Researcher: The target is ribosomal RNA small subunit methyltransferase G from Actinomycetota: MAVSHSAALSCCRPPDTVSRETALLPSAAFHVKRDPLQQFLDVITDASQRLVADKSPAALAGHVTDARNSLPLLVGETGPLIDVGTGAGFPGVPLLLDRPELSGVLLDSRARRCEHLQEVVDRCDLHDRVEVVNLRVEEYAHGAGREAFGIAVARALAPPPVAIEFCLPLLRRGGVFVIHAGAVDADQLEQAAQALAGTVEQIVPVAGFSQRSQVVIRKQGPTPAQYPRRANAIAREPLVRPAD

The starting design is a 94-residue minibinder: SEFSLEEERAGLRFTFLIRARALLRRAAEAGSEEERRELRDRLERLAEAFAILAEPIARGEMSGEQAQRELNAFARALADGITVEEFRRRLEAQ

Computed backbone of the complex, before any changes:
């Protein structure tokens, strides 16, 4: 009963079920007028902050496509989902819109970004299942967010070993971290992952881009208590020395 | 399972808290006592579903991941009036 209503809302295309009576009700606005993805993009376009370098429809569509490249990697994964350093809302907002059964957190340390994200949450009907959190990731991972999530995502957060240190402490055992990265060094990633009780499960090149990859890291055990370290300590003494 | 009871419950607990805080925020912003009462009723039903799901986890009969999926499905149906009795019946049918 209630589950079928939820599925119908996410998958329902009622041109077959539209009657004279439904055509006279606000149901037309209910089914047609509110494309949440377009609402998200409109909030970005209309914002006075520079949330992305290029607000053109083609550039924004590119960001959506990049976010959606993670969807096959998340099949069968349960949340809650966290987007760490989400900024304008990429990749987390498109993913949460495409996975309406998930709850999630959009994390950013910058108050003005969180104001924007709250408008996104409100405009996109995410307010019942998505929370905006204005904290630094290391604070959140030593507090309410520690080992709480089944899915962590990040784009342009930090060099991959640093992103691993920030994000794996947020994962429960069996959770996954998907990072959007440039060129990657698989051995370096595995060293960082193992220090954080995880392992590299998959590295997937982005079609058409030899210098872009998505990396899937599986959390395998409890996070050592010292992690994540403070951001400046991570930056000065990364878990893995840069490769040549 | 290979996970401790705390690990099995972590995702469920955090999912519950995200959704519960959302209901509390909406109730605080509600424009009428009737709306506030409806939102508090949804919160009560959500809390009862969370408590129901803790039982099979404690008995090792349900994984935390499965419980999280069930809580999310119940939460999506709250506005449609799903009852705790219907939820319990669906769980027993599995």
């Amino acid at each position: 009963m209630a589950v079928s209503h939820s599925a119908a809302l996410s998958c329902c295309r009622p041109p077959d079920t539209v009657s004279r009576e439904t055509a006279l009700l606000p149901s037309a606005a209910f089914h047609v007028k509110r494309d949440p993805l377009q609402q998200f993009l409109d909030v970005i376009t209309d914002a006075s902050q520079r949330l992305v370098a290029d607000k053109s429809p083609a550039a924004l569509a590119g960001h959506v496509t990049d976010a959606r490249n993670s969807l096959p990697l998340l099949v069968g994964e349960t949340g809650p989902l966290i987007d760490v350093g989400t900024g304008a809302g990429f990749p987390g907002v498109p993913l949460l819109l495409d996975r309406p059964e998930l709850s999630g957190v959009l994390l950013d340390s910058r108050a003005r970004r969180c104001e924007h994200l709250q408008e996104v949450v409100d405009r996109c009907d995410l307010h019942d299942r998505v929370e905006v959190v204005n904290l630094r990731v290391e604070e959140y991972a030593h507090g309410a967010g520690r080992e709480a999530f089944g899915i962590a995502v990040a784009r342009a957060l930090a060099p991959p070993p640093v992103a691993i240190e920030f994000c794996l402490p947020l994962l429960r055992r069996g959770g996954v971290f998907v990072i959007h990265a440039g060129a990657v060094d698989a051995d370096q990633l595995e060293q960082a992952a193992q220090a954080l009780a995880g392992t590299v499960e998959q590295i997937v090149p982005v079609a058409g881009f030899s210098q872009r990859s998505q990396v899937v890291i599986r959390k395998q055990g409890p996070t050592p208590a010292q992690y994540p370290r403070r951001a400046n300590a991570i930056a000065r003494e990364p878990l893995v020395r840069p490769a040549d | 399972s290979e996970f401790s009871l705390e690990e099995e419950r972590a995702g469920l607990r955090f999912t519950f808290l995200i959704r519960a805080r959302a209901l509390l925020r909406r109730a605080a912003e509600a424009g009428s006592e009737e709306e506030r009462r409806e939102l508090r009723d949804r919160l009560e039903r959500l809390a009862e579903a969370f408590a129901i799901l803790a039982e099979p986890i404690a008995r090792g009969e349900m994984s935390g991941e499965q419980a999280q999926r069930e809580l999310n499905a119940f939460a999506r149906a709250l506005a449609d009036g799903i009852t705790v009795e219907e939820f319990r019946r669906r769980l027993e049918a599995q």

Where does it sit?

Modeller: Its first and third helices lie across target loops and strands. On helix 1, Phe14 rests against the target's Pro80, Ala148 and Phe149, while Arg21 and Arg26 pair with the target's Glu131 and Asp128. Helix 3 meets the target loops around Thr78 and Glu101. All structures and binding effects here are computed, so they are plausible guesses rather than measurements.

Researcher: What does the binder swap I18W do?

Modeller: It is predicted to impair binding. Ile18 fits against the target's Ser103, Gly104, Val105 and Arg129, whereas the tryptophan variant cannot be placed reliably. The large ring is probably too bulky for this patch, and isoleucine stays.

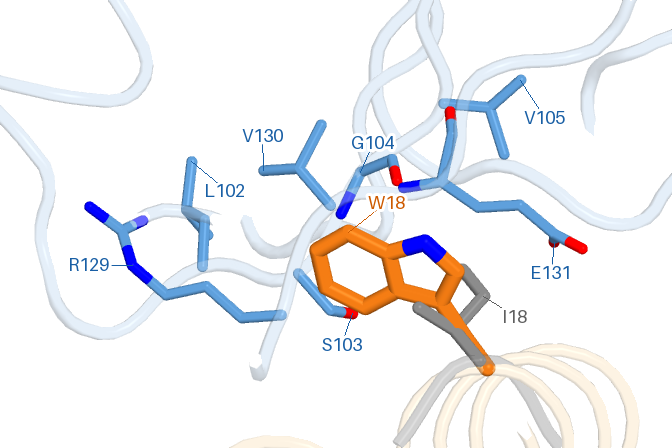
I18W overlaid on the earlier pose near target Ser103, Val105 and Arg129, with the old side chain gray, the new one orange and target residues blue. Here and below, any dashes link polar atoms that lie close in one sampled model; only those that persist from model to model count as bonds in the text.

Researcher: And A22G+L23H+A73V?

Modeller: Together they are predicted to improve binding greatly. Ala22 leans on target Asp128, while Gly22 only grazes it and His127. His23 reaches Asp128, which Leu23 does not, and position 73 makes no lasting contact either way. The binder's Arg19 and Arg26 also gain hydrogen bonds to the target's Glu101 backbone and His127, respectively. Helix 1 may settle better against this loop, though no single swap can take the credit. This becomes the working design.

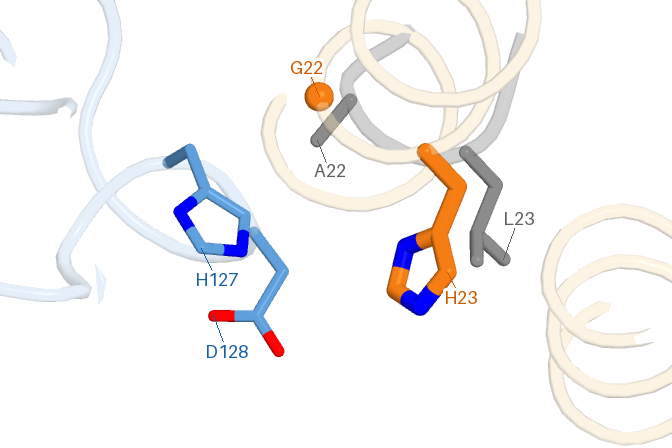
A22G+L23H beside target His127 and Asp128.

Researcher: What about F14L?

Modeller: That is predicted to improve binding. Leucine keeps the hydrophobic contact with target Ala148 and Phe149 but gives up Pro80. The binder shifts, and its Phe3 gains the target's Glu147, Arg172 and Lys219. That apparently outweighs the losses, which include binder His23's contact and Glu7's salt bridge to target Arg173. Leu14 is carried forward.

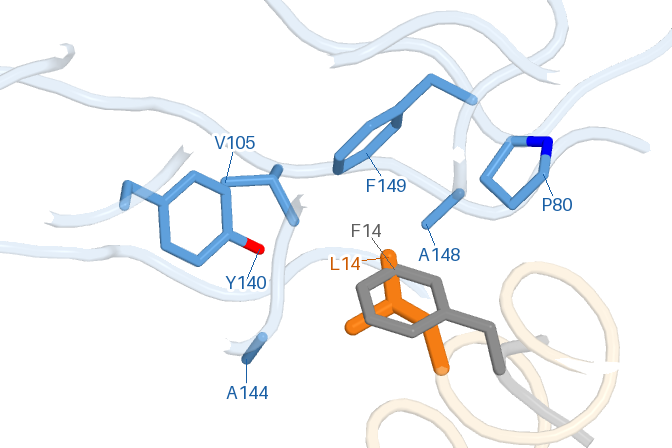
F14L among target Pro80, Tyr140, Ala148 and Phe149.

Researcher: What happens with the reversal V73A?

Modeller: Predicted binding is about the same. Neither residue engages the target, which suggests that the earlier gain comes from position 22, 23 or both. The working design keeps Val73.

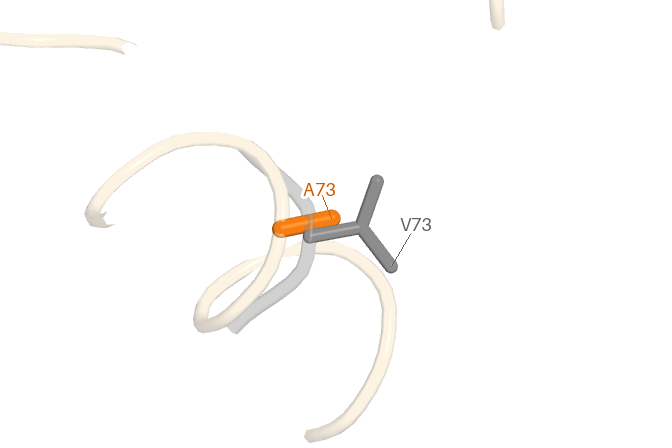
V73A, with no target residue near enough to show.

Researcher: And L24E?

Modeller: It is expected to leave binding essentially unchanged. Neither leucine nor glutamate holds a target contact here, and elsewhere helix 3 mainly trades contacts around target Thr78. Leu24 remains.

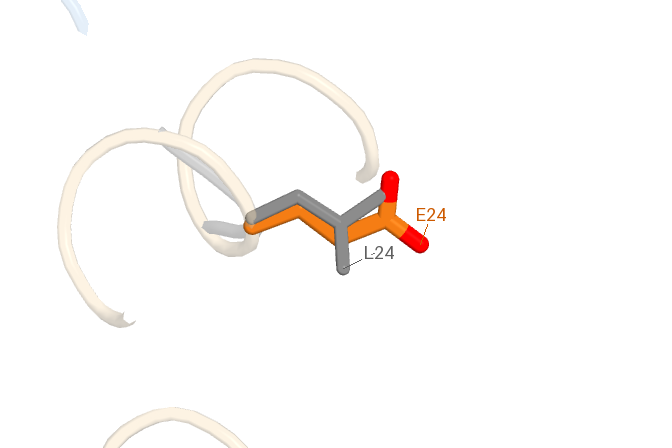
L24E, with no target residue within drawing range.

Researcher: How does E8A fare?

Modeller: The swap is predicted to impair binding severely. In the working design, Glu8 forms a salt bridge with target Arg173, and alanine has neither the charge nor the reach to replace it. Binder Phe3 also loses target Arg172 and Lys219, so the bridge may steady this whole end of the binder. Glu8 stays.

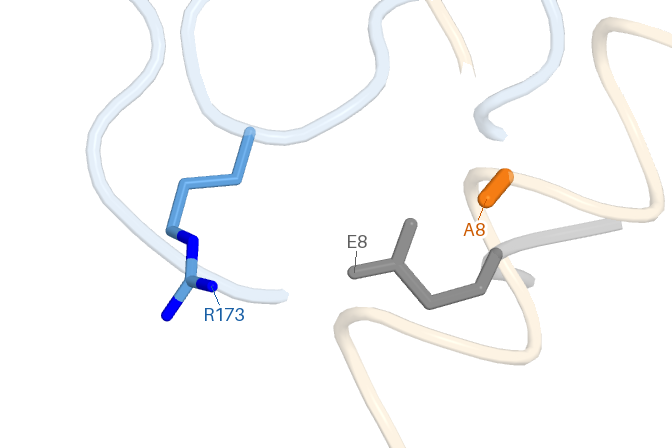
E8A next to target Arg173.

Researcher: What about G64A?

Modeller: This one is predicted to improve binding. Gly64 has no stable contact, and alanine merely brushes target Arg172. Further along helix 3, Gln68 and Asn72 pick up target Thr78, although Glu65 and Gln68 each lose a hydrogen bond. Alanine favors a helix more than glycine does, so the benefit may be a firmer helix 3. Ala64 joins the working design.

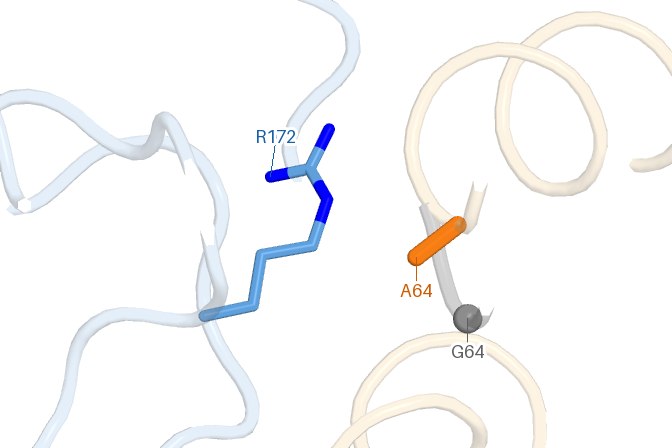
G64A near target Arg172.

Researcher: And F3Y+A10H+R26E?

Modeller: The combination is predicted to impair binding sharply. Tyr3 adds hydrogen bonds to the target backbone at Arg173 and Gly221 but loses phenylalanine's contacts with Glu147 and Lys219. His10 keeps alanine's contact with target Ala148 and bonds to the Arg146 backbone. Glu26 loses arginine's hold on target His127 and Asp128, including the salt bridge. Placing an acid near Asp128 is a likely culprit, but the effects cannot be separated. None is kept.

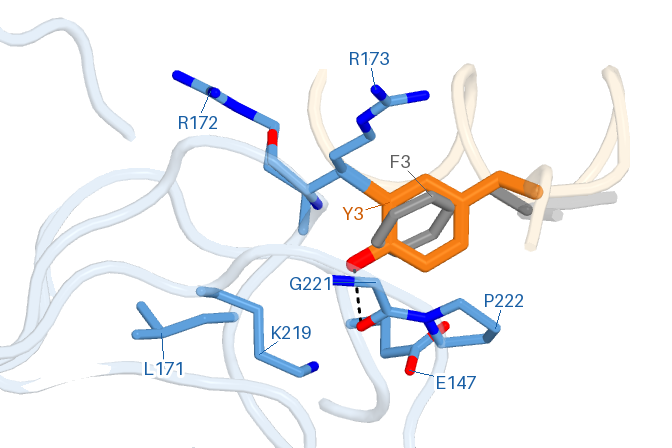
F3Y among target Glu147, Arg173, Lys219 and Gly221.

Researcher: What does G11R do?

Modeller: It is predicted to impair binding greatly. Gly11 sits just within reach of target Pro80 and Ala148. Arginine instead presses against target Arg172, bringing positive charges together. The binder moves, and its Phe3 loses the target's Lys219, Gly221 and Pro222. Both bulk and charge probably count, and glycine is retained.

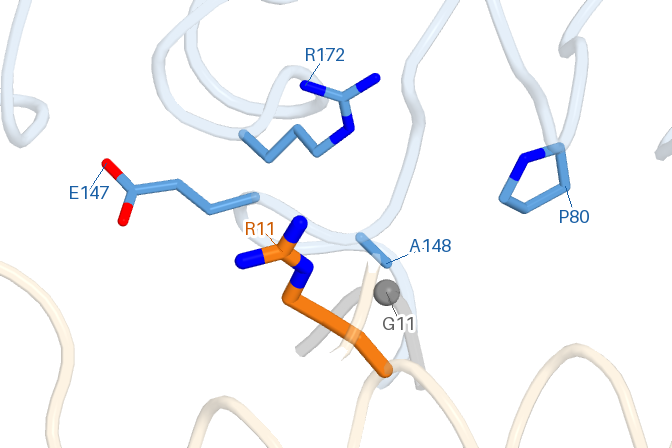
G11R with target Pro80, Glu147, Ala148 and Arg172.

Researcher: And D80Y?

Modeller: Tyrosine there is predicted to impair binding. Neither side chain touches the target consistently, yet the pose changes, parting binder Phe3 from target Lys219 and loosening binder Arg26's fit against Asp128. The contacts don't reveal why it moves. Asp80 stays.

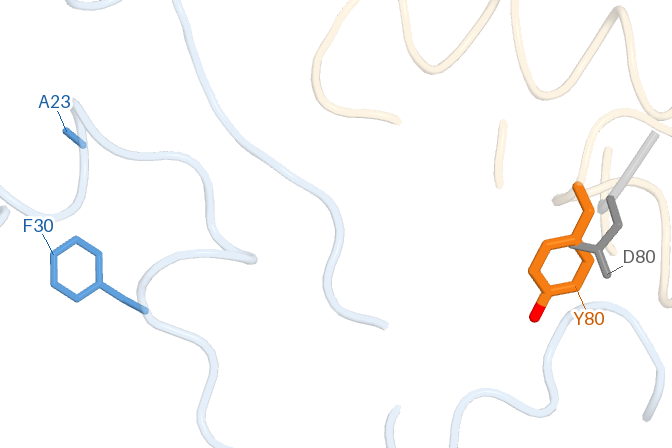
D80Y with target Ala23 and Phe30.

Researcher: How about L14S?

Modeller: It is predicted to impair binding heavily. Serine still meets target Ala148 and even hydrogen-bonds to its backbone, but it loses Phe149. Both phenylalanine and leucine reach that ring, so hydrophobic cover seems to matter more here than an added polar bond. Leu14 remains.

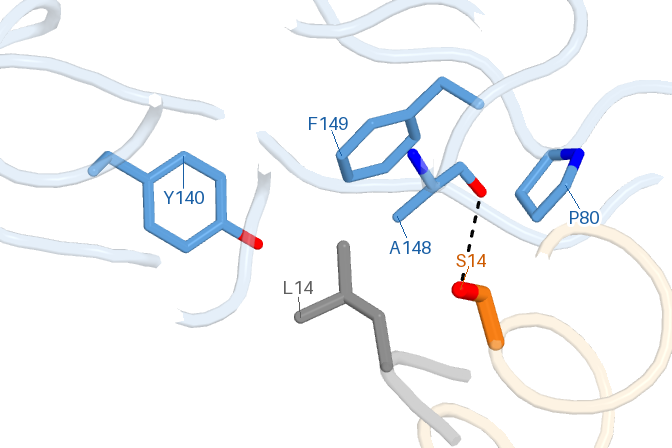
L14S beside target Ala148 and Phe149.

Researcher: What comes of R19E+R21Q+D80Q?

Modeller: These swaps are predicted to impair binding greatly. In the working design, Arg19 hydrogen-bonds to target Ser103 and lies along Arg129, Arg21 pairs with target Glu131, and Asp80 has no regular partner. The variant has no dependable placement, so its contacts are unknown. Losing the arginines is a plausible cause, though neither is changed alone. The variant is dropped.

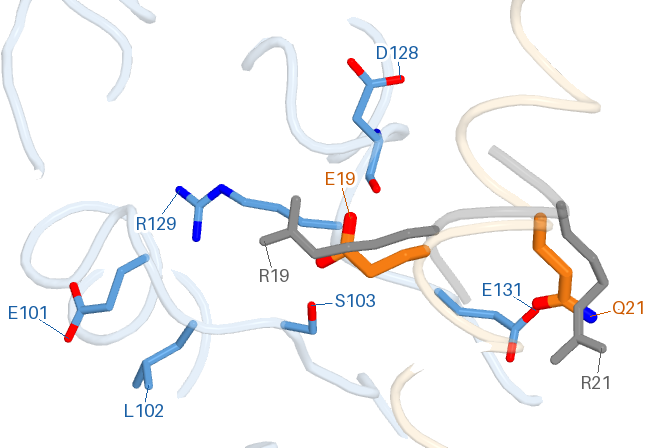
R19E+R21Q overlaid on the earlier pose near target Ser103, Arg129 and Glu131.

Researcher: And A10I?

Modeller: Isoleucine is predicted to impair binding. Like alanine, it rests on target Ala148, but binder Leu14 loses that residue, and binder Gln68 leaves target Gly79 and Pro80. The branched side chain may crowd a close fit, so alanine is kept.

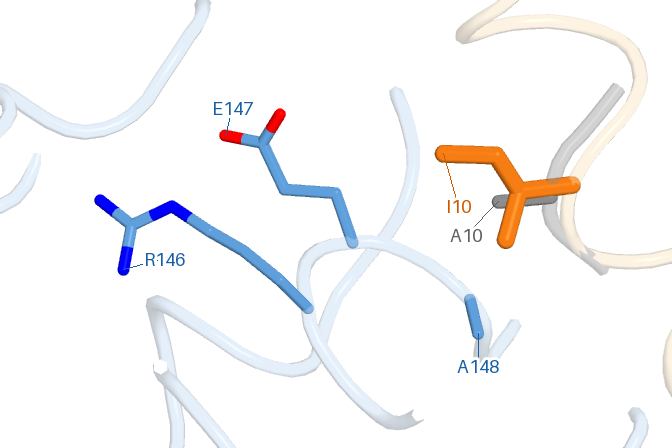
A10I against target Arg146, Glu147 and Ala148.

Researcher: What about E2Q+E8M+A77I?

Modeller: That set is predicted to impair binding severely. Gln2 loses a faint contact with target Pro222, Met8 loses the salt bridge to Arg173, and position 77 stays unengaged. The binder shifts, and its Phe3 slips off target Glu147 and Lys219. Given E8A, the missing bridge is the leading suspect, although the other swaps may contribute. The working design is unchanged.

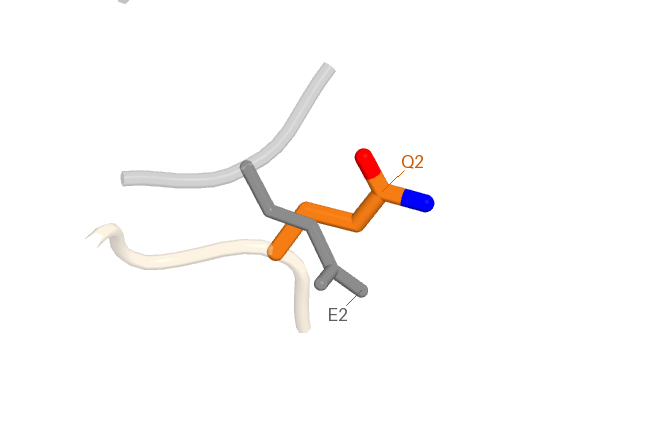
E2Q, with the old binder overlaid on the new pose and no target residue close enough to show.

Researcher: And A10E?

Modeller: Glutamate is predicted to impair binding greatly. The contact with target Ala148 persists, but binder Arg19 loses its bond to Ser103, and binder Gln68 again leaves Gly79 and Pro80. Size may hurt as with isoleucine, and repulsion from nearby target Glu147 could add to the cost. Ala10 stays.

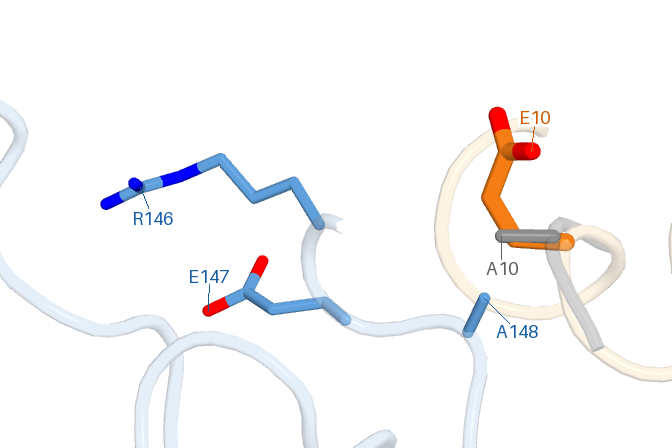
A10E against target Arg146, Glu147 and Ala148.

Researcher: Which design is best overall?

Modeller: The one carrying F14L+A22G+L23H+G64A+A73V. These swaps are predicted to improve binding greatly over the start, with a confidently modelled interface. Its sequence is: SEFSLEEERAGLRLTFLIRARGHLRRAAEAGSEEERRELRDRLERLAEAFAILAEPIARGEMSAEQAQRELNVFARALADGITVEEFRRRLEAQ

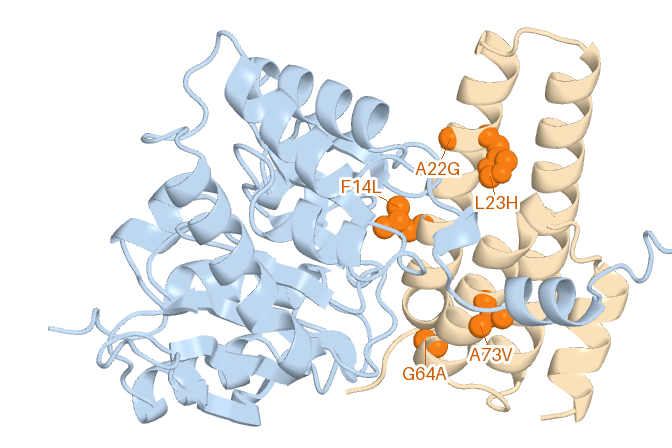
The final complex, with the target pale blue, the binder pale orange and side chains that differ from the start as orange spheres.

Researcher: So what does this target want from a binder?

Modeller: The predictions favor hydrophobic anchors combined with matched charges. The binder's aromatic Phe3 lies among the target loops bearing Glu147, Arg173 and Lys219. Medium-sized Leu14 covers target Ala148 and Phe149, and Ile18 sits along target Arg129 to Glu131.

For charges, they favor an acid at binder position 8 facing Arg173, and arginines at 21 and 26 facing Glu131 and Asp128, with Arg19 bonding to target Ser103. The case for those arginines rests on contacts and combined swaps. Binder Gly22 and His23 are favored as a pair, and Ala64 suits helix 3, where Gln68, Arg69, Asn72 and Arg76 line the target's Thr78 and Glu101 loops.

They disfavor bulk at binder positions 10 and 18, an acid at 10, arginine at 11, a small polar residue at 14, tyrosine at 80 and removing the charge at 8.